Scientist: The target is a putative bacterial ArsR family transcriptional regulator: MPPQPSEPDAADLDLPRVLRALADPVRLDIVRYAHAHPGAPCSTILADVPKSTASHHWRVLREAGLLHQEPAGRQKLNHLRKAEVDTAYPGLLDAVLAGRE

The starting nanobody, numbered sequentially along its chain, is: QVQLVESGGGLVQAGGSLRLSCAASGFTSSSYDVAWFRRAPGKEREFVAAIRWRGGSTYYADSVKGRFTISRDHAKNTVSLQMNSLRPEDTAVYYCAATLYQYHSVRNPEVYDYWGQGTRVTVSA

The predicted pose of the binder on its target:
Amino acid sequence: MPPQPSEPDAADLDLPRVLRALADPVRLDIVRYAHAHPGAPCSTILADVPKSTASHHWRVLREAGLLHQEPAGRQKLNHLRKAEVDTAYPGLLDAVLAGRE
Amino acid sequence: QVQLVESGGGLVQAGGSLRLSCAASGFTSSSYDVAWFRRAPGKEREFVAAIRWRGGSTYYADSVKGRFTISRDHAKNTVSLQMNSLRPEDTAVYYCAATLYQYHSVRNPEVYDYWGQGTRVTVSA
């Protein structure tokens, strides 16, 4: 399994990859939470989910270009990359965020 | 707009019982988790009990297990906290809280976006 440590540049966003990342109920919760709570630490999000499962979800969102993780000591702070995604795919994230019911 | 209103607080002697109620309005669906938190004088807010929408699972702080029961009435859109065998250390303001997030810790107050005003419970020795 190749390492995927980077967050893609806005110019390299890939719509199928973004859509696959959003096609999961846990990741939809993460996206909605990160939008409502910019800079929320990983310890707040998915706190009761096993670490290996949580790491998978973080990686999928990060590598799809939906999430930026800022290091803050032993924590990472989460930022939804909404402006970049909106530029590439106008209206996509607005539809996702509006449908949280 | 979403509102949560607590009721049922009051003064009770140790060993007694109280039933708290949380009435929810303004949600467009019933798919929300509810928790009770409490704040005793001079202490930080602490988790008491929660009930998940999905599956109806219930969660309790160790200090209240076996004495408190959380339940949900979908028809009335209310959540209740039955508090038995009350002790003076249960004295606190009790807050109802709700969240639409379903995969986060029920014990973490930061995941709850909606909060009631609180109802005071006083347990005399």

What is the site like?

Colleague: The target offers P25, V26, D29, R32, Y33, A36, S43, T44 and I45 in helices, and H37, L46, A47, D48 and E101 in loops. All structures and outcomes here are computed predictions, and real binding may differ.

Scientist: What does H104V in the binder's CDR3 do?

Colleague: Predicted affinity increases greatly, and this variant becomes the baseline. The starting nanobody has no reliable placement, whereas V104 rests against target D29 and I45. A small, nonpolar side chain probably fits beside I45 better than a polar ring.

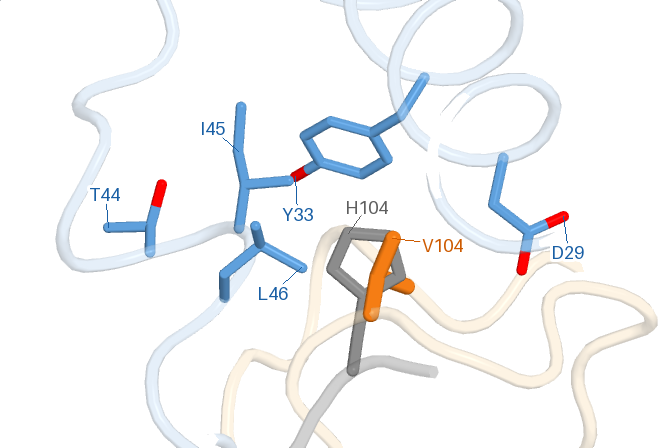
H104V near target D29, Y33 and I45, with the old side chain gray, the new one orange and target residues blue. These views use one predicted model apiece and draw its polar contacts as dashes; a bond that most other predictions lack is treated as absent in the text.

Scientist: And L100R, Y103F and V104H, all in CDR3?

Colleague: They are predicted to impair binding severely, and the baseline stays. The pose becomes uncertain, including the packing of binder Y103 on target P25, V26 and D29. Restoring the starting histidine is a plausible cause, but the other substitutions may contribute.

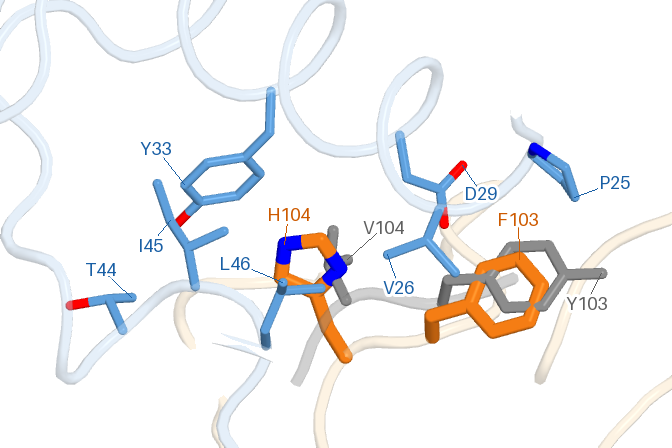
Y103F and V104H near target P25, V26, D29 and I45.

Scientist: What about Y103G, V111T and Y114H in the same loop?

Colleague: That variant is far inferior by the score and cannot be placed reliably. Glycine removes the ring lying against target P25, V26 and D29, while threonine adds polarity where V111 meets target Y33. Either could matter, as could changing Y114, although it has no consistent contact.

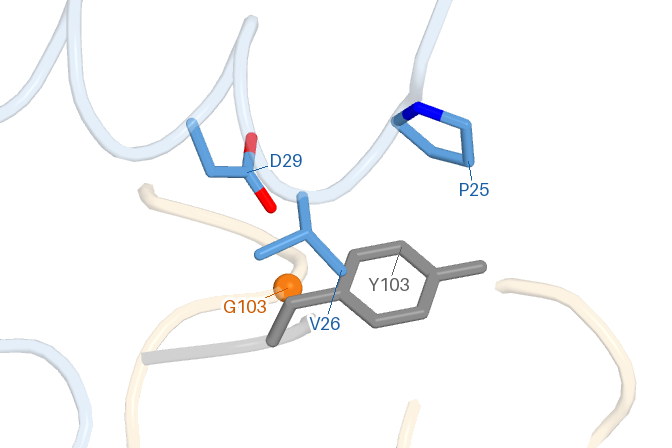
Y103G near target P25, V26 and D29.

Scientist: How does R52Y in CDR2 fare?

Colleague: It is expected to reduce affinity. Binder R52 forms a salt bridge with target D48, and the neutral tyrosine finds no lasting partner. V104 also loses its packing. New hydrogen bonds appear elsewhere but apparently do not compensate.

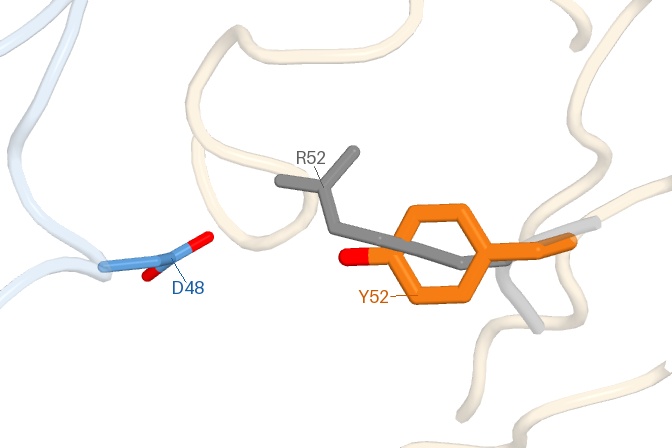
R52Y near target D48.

Scientist: Suppose CDR3 takes Y101L, Y103N and S105G.

Colleague: Predicted affinity decreases sharply, with no dependable pose. In the baseline, Y101 lies against target D29, R32, Y33 and R100, Y103 covers the patch around target V26, and S105 makes a backbone hydrogen bond with target I45. Removing both rings while adding flexible glycine may cost both packing surface and loop shape.

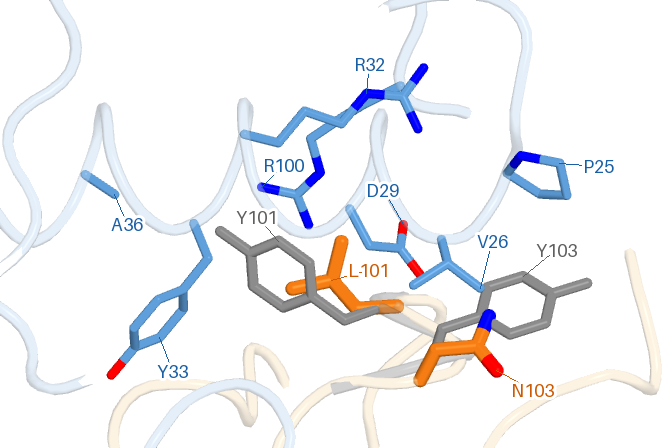
Y103N and Y101L near target V26, D29, R32 and Y33.

Scientist: What does L100E do alone?

Colleague: Predicted affinity is about unchanged, so the baseline stands. Binder L100 only grazes target R100 and E101, and glutamate brings a like charge near the latter. Binder Y103 and S105 gain hydrogen bonds to the target backbone while some packing is lost, so the effects may cancel.

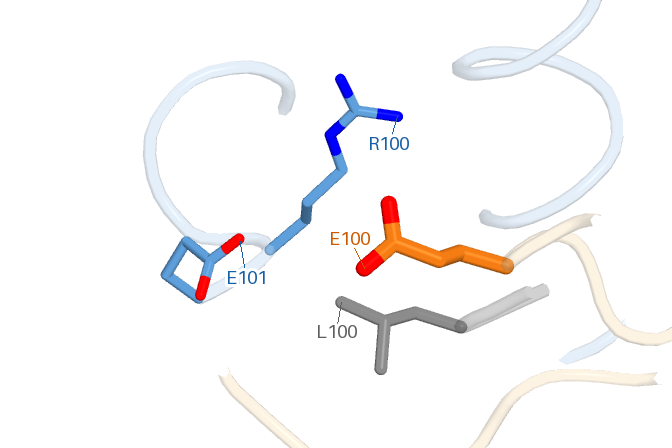
L100E near target R100 and E101.

Scientist: And R52S with Y101F and S105D?

Colleague: This combination is predicted to impair binding and is set aside. S52 loses the salt bridge to target D48. F101 stays against target D29, R32 and Y33, trading R100 for H37, and the backbone bond from binder position 105 moves from target I45 to T44. The missing arginine is a reasonable suspect, given R52Y.

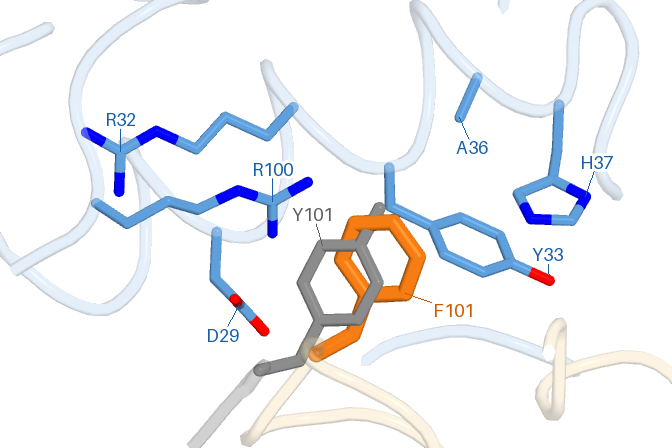
Y101F near target D29, R32, Y33 and H37.

Scientist: What if Y101F and S105D come with D33N in CDR1?

Colleague: That is expected to enhance affinity greatly, and all three enter the baseline. F101 packs against target R32 and Y33, and D105 lies on target T44, bonding backbone to backbone. Binder Y59 gains a hydrogen bond to target D48, and Y103 a backbone bond to target A47. Binder position 33 has no consistent contact before or after. The contrast with the previous variant could reflect keeping R52, removing the charge of D33, or both.

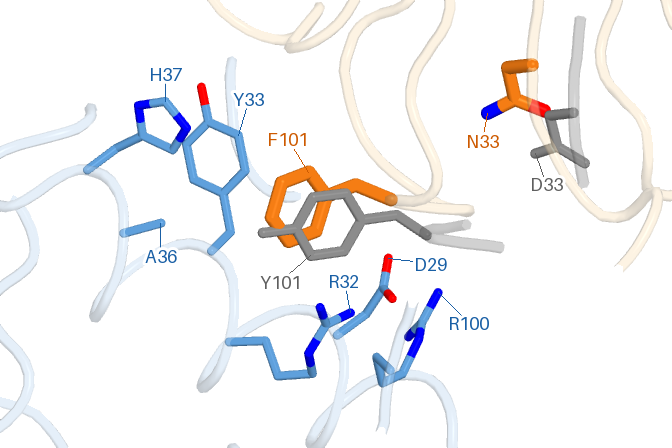
Y101F and D33N, with target D29, R32, Y33 and H37.

Scientist: How about F27K in CDR1, with R52I and L100S?

Colleague: The variant is far inferior by the score. Neither F27 nor K27 holds a target contact, and S100, like the leucine, only brushes target D29. The clearer change is at target D48, which loses both its salt bridge to R52 and its contacts with Y59. That probably contributes, though the substitutions are not separated.

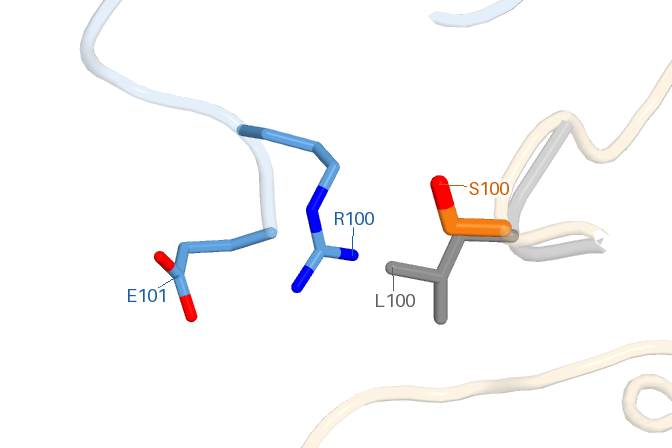
L100S near target R100 and E101.

Scientist: What happens with Q102L in CDR3?

Colleague: Predicted affinity decreases steeply. Either residue bonds to target D29 through its own backbone, so the local contact does not explain the drop. Nearby, Y103 loses its bond to target A47 and V104 leaves target I45, suggesting a shifted loop.

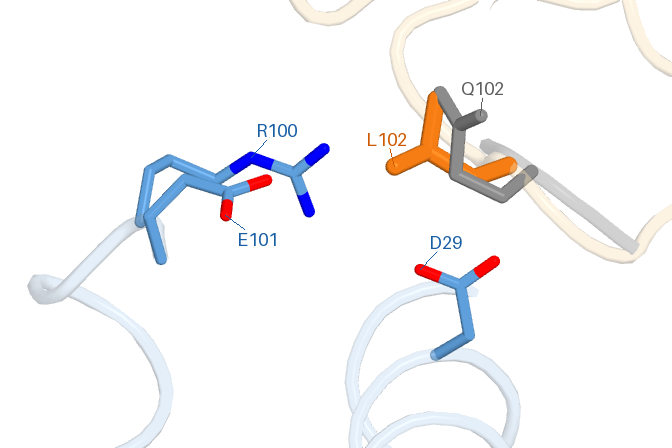
Q102L near target D29, R100 and E101.

Scientist: And L100E on the present baseline?

Colleague: Here it is expected to reduce affinity. Glutamate, like leucine, scarcely reaches target D29, but Y103 switches its backbone bond from target A47 to L46, V104 leaves target I45, and N108 loses its hydrogen bond to target T44. Since L100E is neutral in the earlier setting, its effect seems to depend on the surrounding sequence.

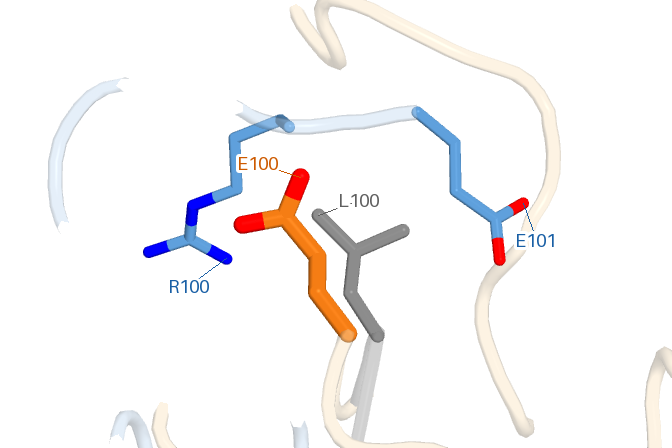
L100E beside target R100 and E101.

Scientist: What about Y59N in CDR2?

Colleague: It is predicted to impair binding substantially. Y59 both leans on target D48 and hydrogen-bonds to it, while asparagine does neither, presumably because it is too short. CDR3 also loses contacts with target T44 and I45, so the tyrosine may help position the wider interface.

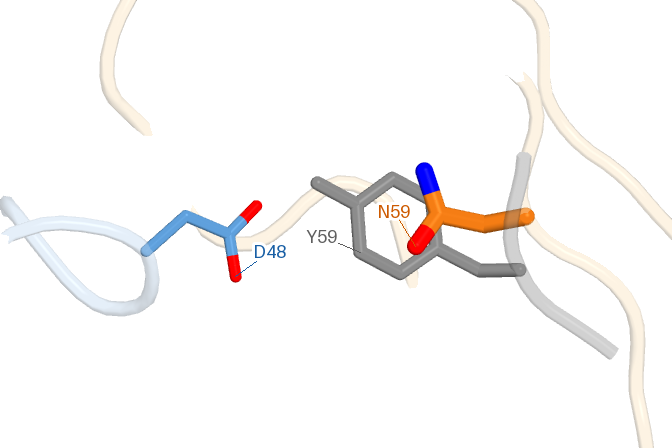
Y59N near target D48.

Scientist: How does Q102L fare together with D113E, also in CDR3?

Colleague: The pair is superior by the score and joins the baseline. L102 keeps the backbone bond to target D29, while E113 gives up the faint contact of D113 with target H37. Binder R107 gains a salt bridge to target D48 as Y59 loses its hydrogen bond there, and D105 gains packing on target A47. Since Q102L alone fares badly, D113E makes the difference in this background, perhaps indirectly through loop shape.

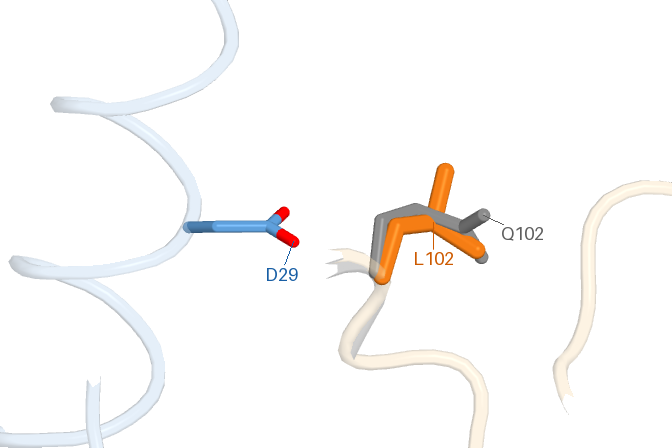
Q102L near target D29.

Scientist: What of F101G, L102Q and V104F?

Colleague: Predicted affinity decreases greatly, and the placement becomes uncertain. Glycine deletes the ring against target R32 and Y33, and phenylalanine may crowd the space V104 fills by target Y33 and I45. The effect of restoring Q102 cannot be separated from these.

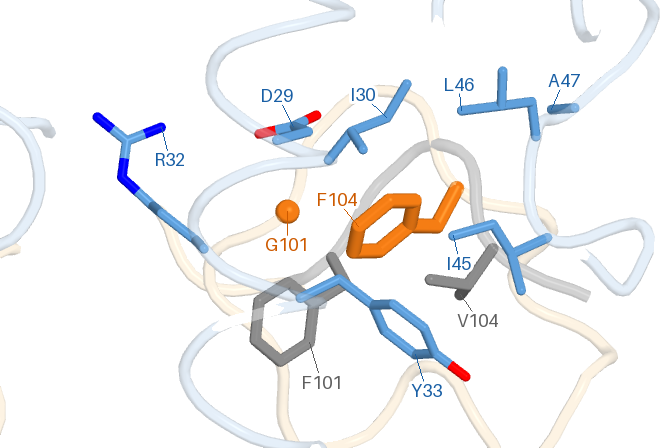
V104F and F101G near target R32, Y33 and I45.

Scientist: And R52W, D105N and V111Y?

Colleague: Together they are expected to reduce affinity sharply, and no credible pose emerges. Tryptophan cannot replace the salt bridge to target D48, asparagine removes a charge beside target T44 and A47, and tyrosine adds bulk where V111 meets target Y33. Any of these might be responsible.

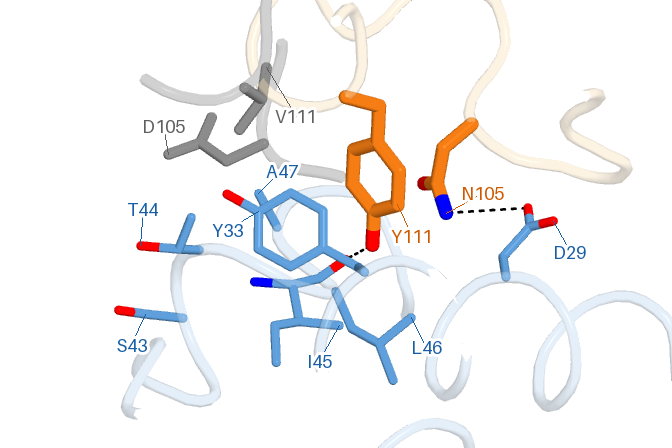
V111Y and D105N near target Y33, T44 and A47.

Scientist: What does R107H in CDR3 do?

Colleague: It is inferior to the baseline by the score. R107 pairs with target D48, whereas histidine, shorter and mostly uncharged, makes no lasting contact. Y59 also slips off target D48, and D105 stops packing on target T44. Both reach and positive charge seem useful here.

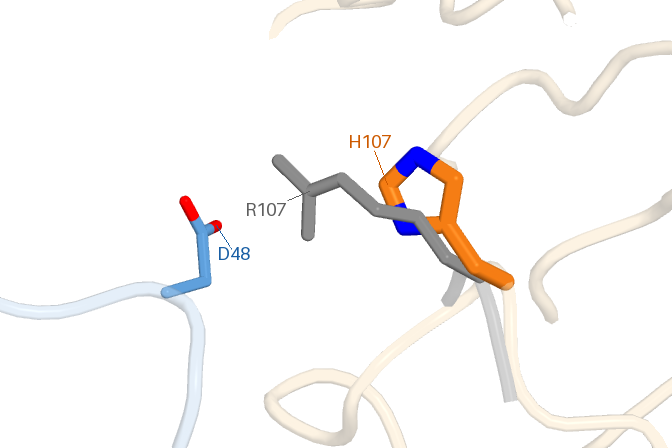
R107H near target D48.

Scientist: How about T28R in CDR1, with Y59G and F101N?

Colleague: They are predicted to impair binding severely, leaving no trustworthy pose. Binder T28 only skims target E101, but Y59 rests on target D48 and F101 on target R32 and Y33. Losing those rings is the likelier explanation, in keeping with Y59N.

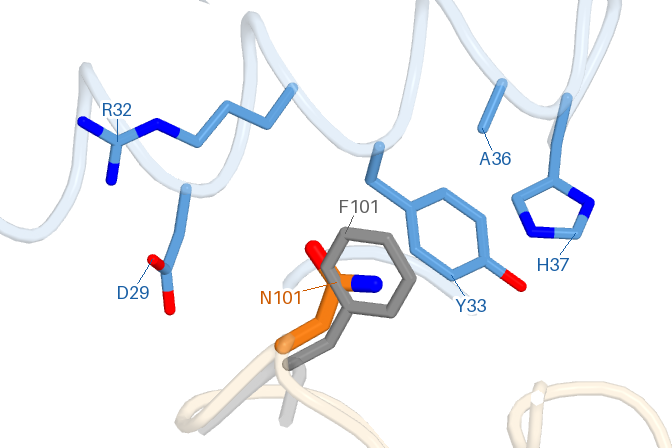
F101N near target R32, Y33 and H37.

Scientist: Which design comes out best overall?

Colleague: The one carrying D33N, Y101F, Q102L, H104V, S105D and D113E, which is far superior to the start by the score and has a confidently predicted interface: QVQLVESGGGLVQAGGSLRLSCAASGFTSSSYNVAWFRRAPGKEREFVAAIRWRGGSTYYADSVKGRFTISRDHAKNTVSLQMNSLRPEDTAVYYCAATLFLYVDVRNPEVYEYWGQGTRVTVSA

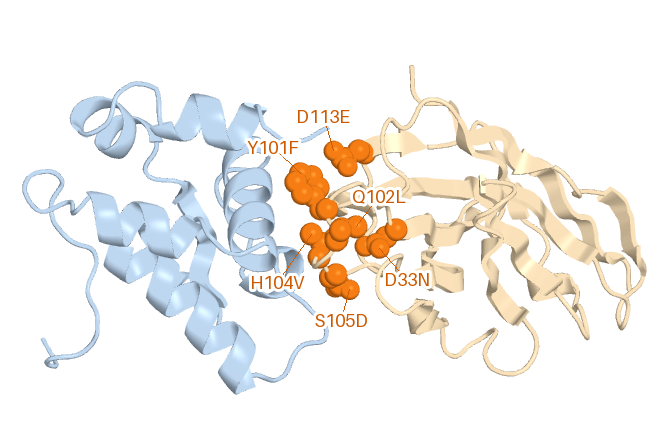
The final complex, with the target pale blue, the binder pale orange and side chains that differ from the start as orange spheres.

Scientist: So what does this target want from a binder?

Colleague: The predictions favor aromatic and compact nonpolar side chains against its helices: F101 on target R32 and Y33, Y103 on target V26 and D29, V104 on target Y33 and I45, and V111 on target Y33. Of these, only V104 has support from a single substitution. Hydrogen bonds run from the backbones of binder L102, Y103 and D105 to target D29, A47 and T44, respectively, and from N108 to target T44.

Around target D48, they favor long, positive side chains at binder positions 52 and 107, with tyrosine at 59. They disfavor removing those arginines, replacing the interface rings with small residues, putting a bulky ring at 104, and introducing L102 without E113. Binder position 100 sits at the edge, and no variant replacing its leucine improves predicted affinity.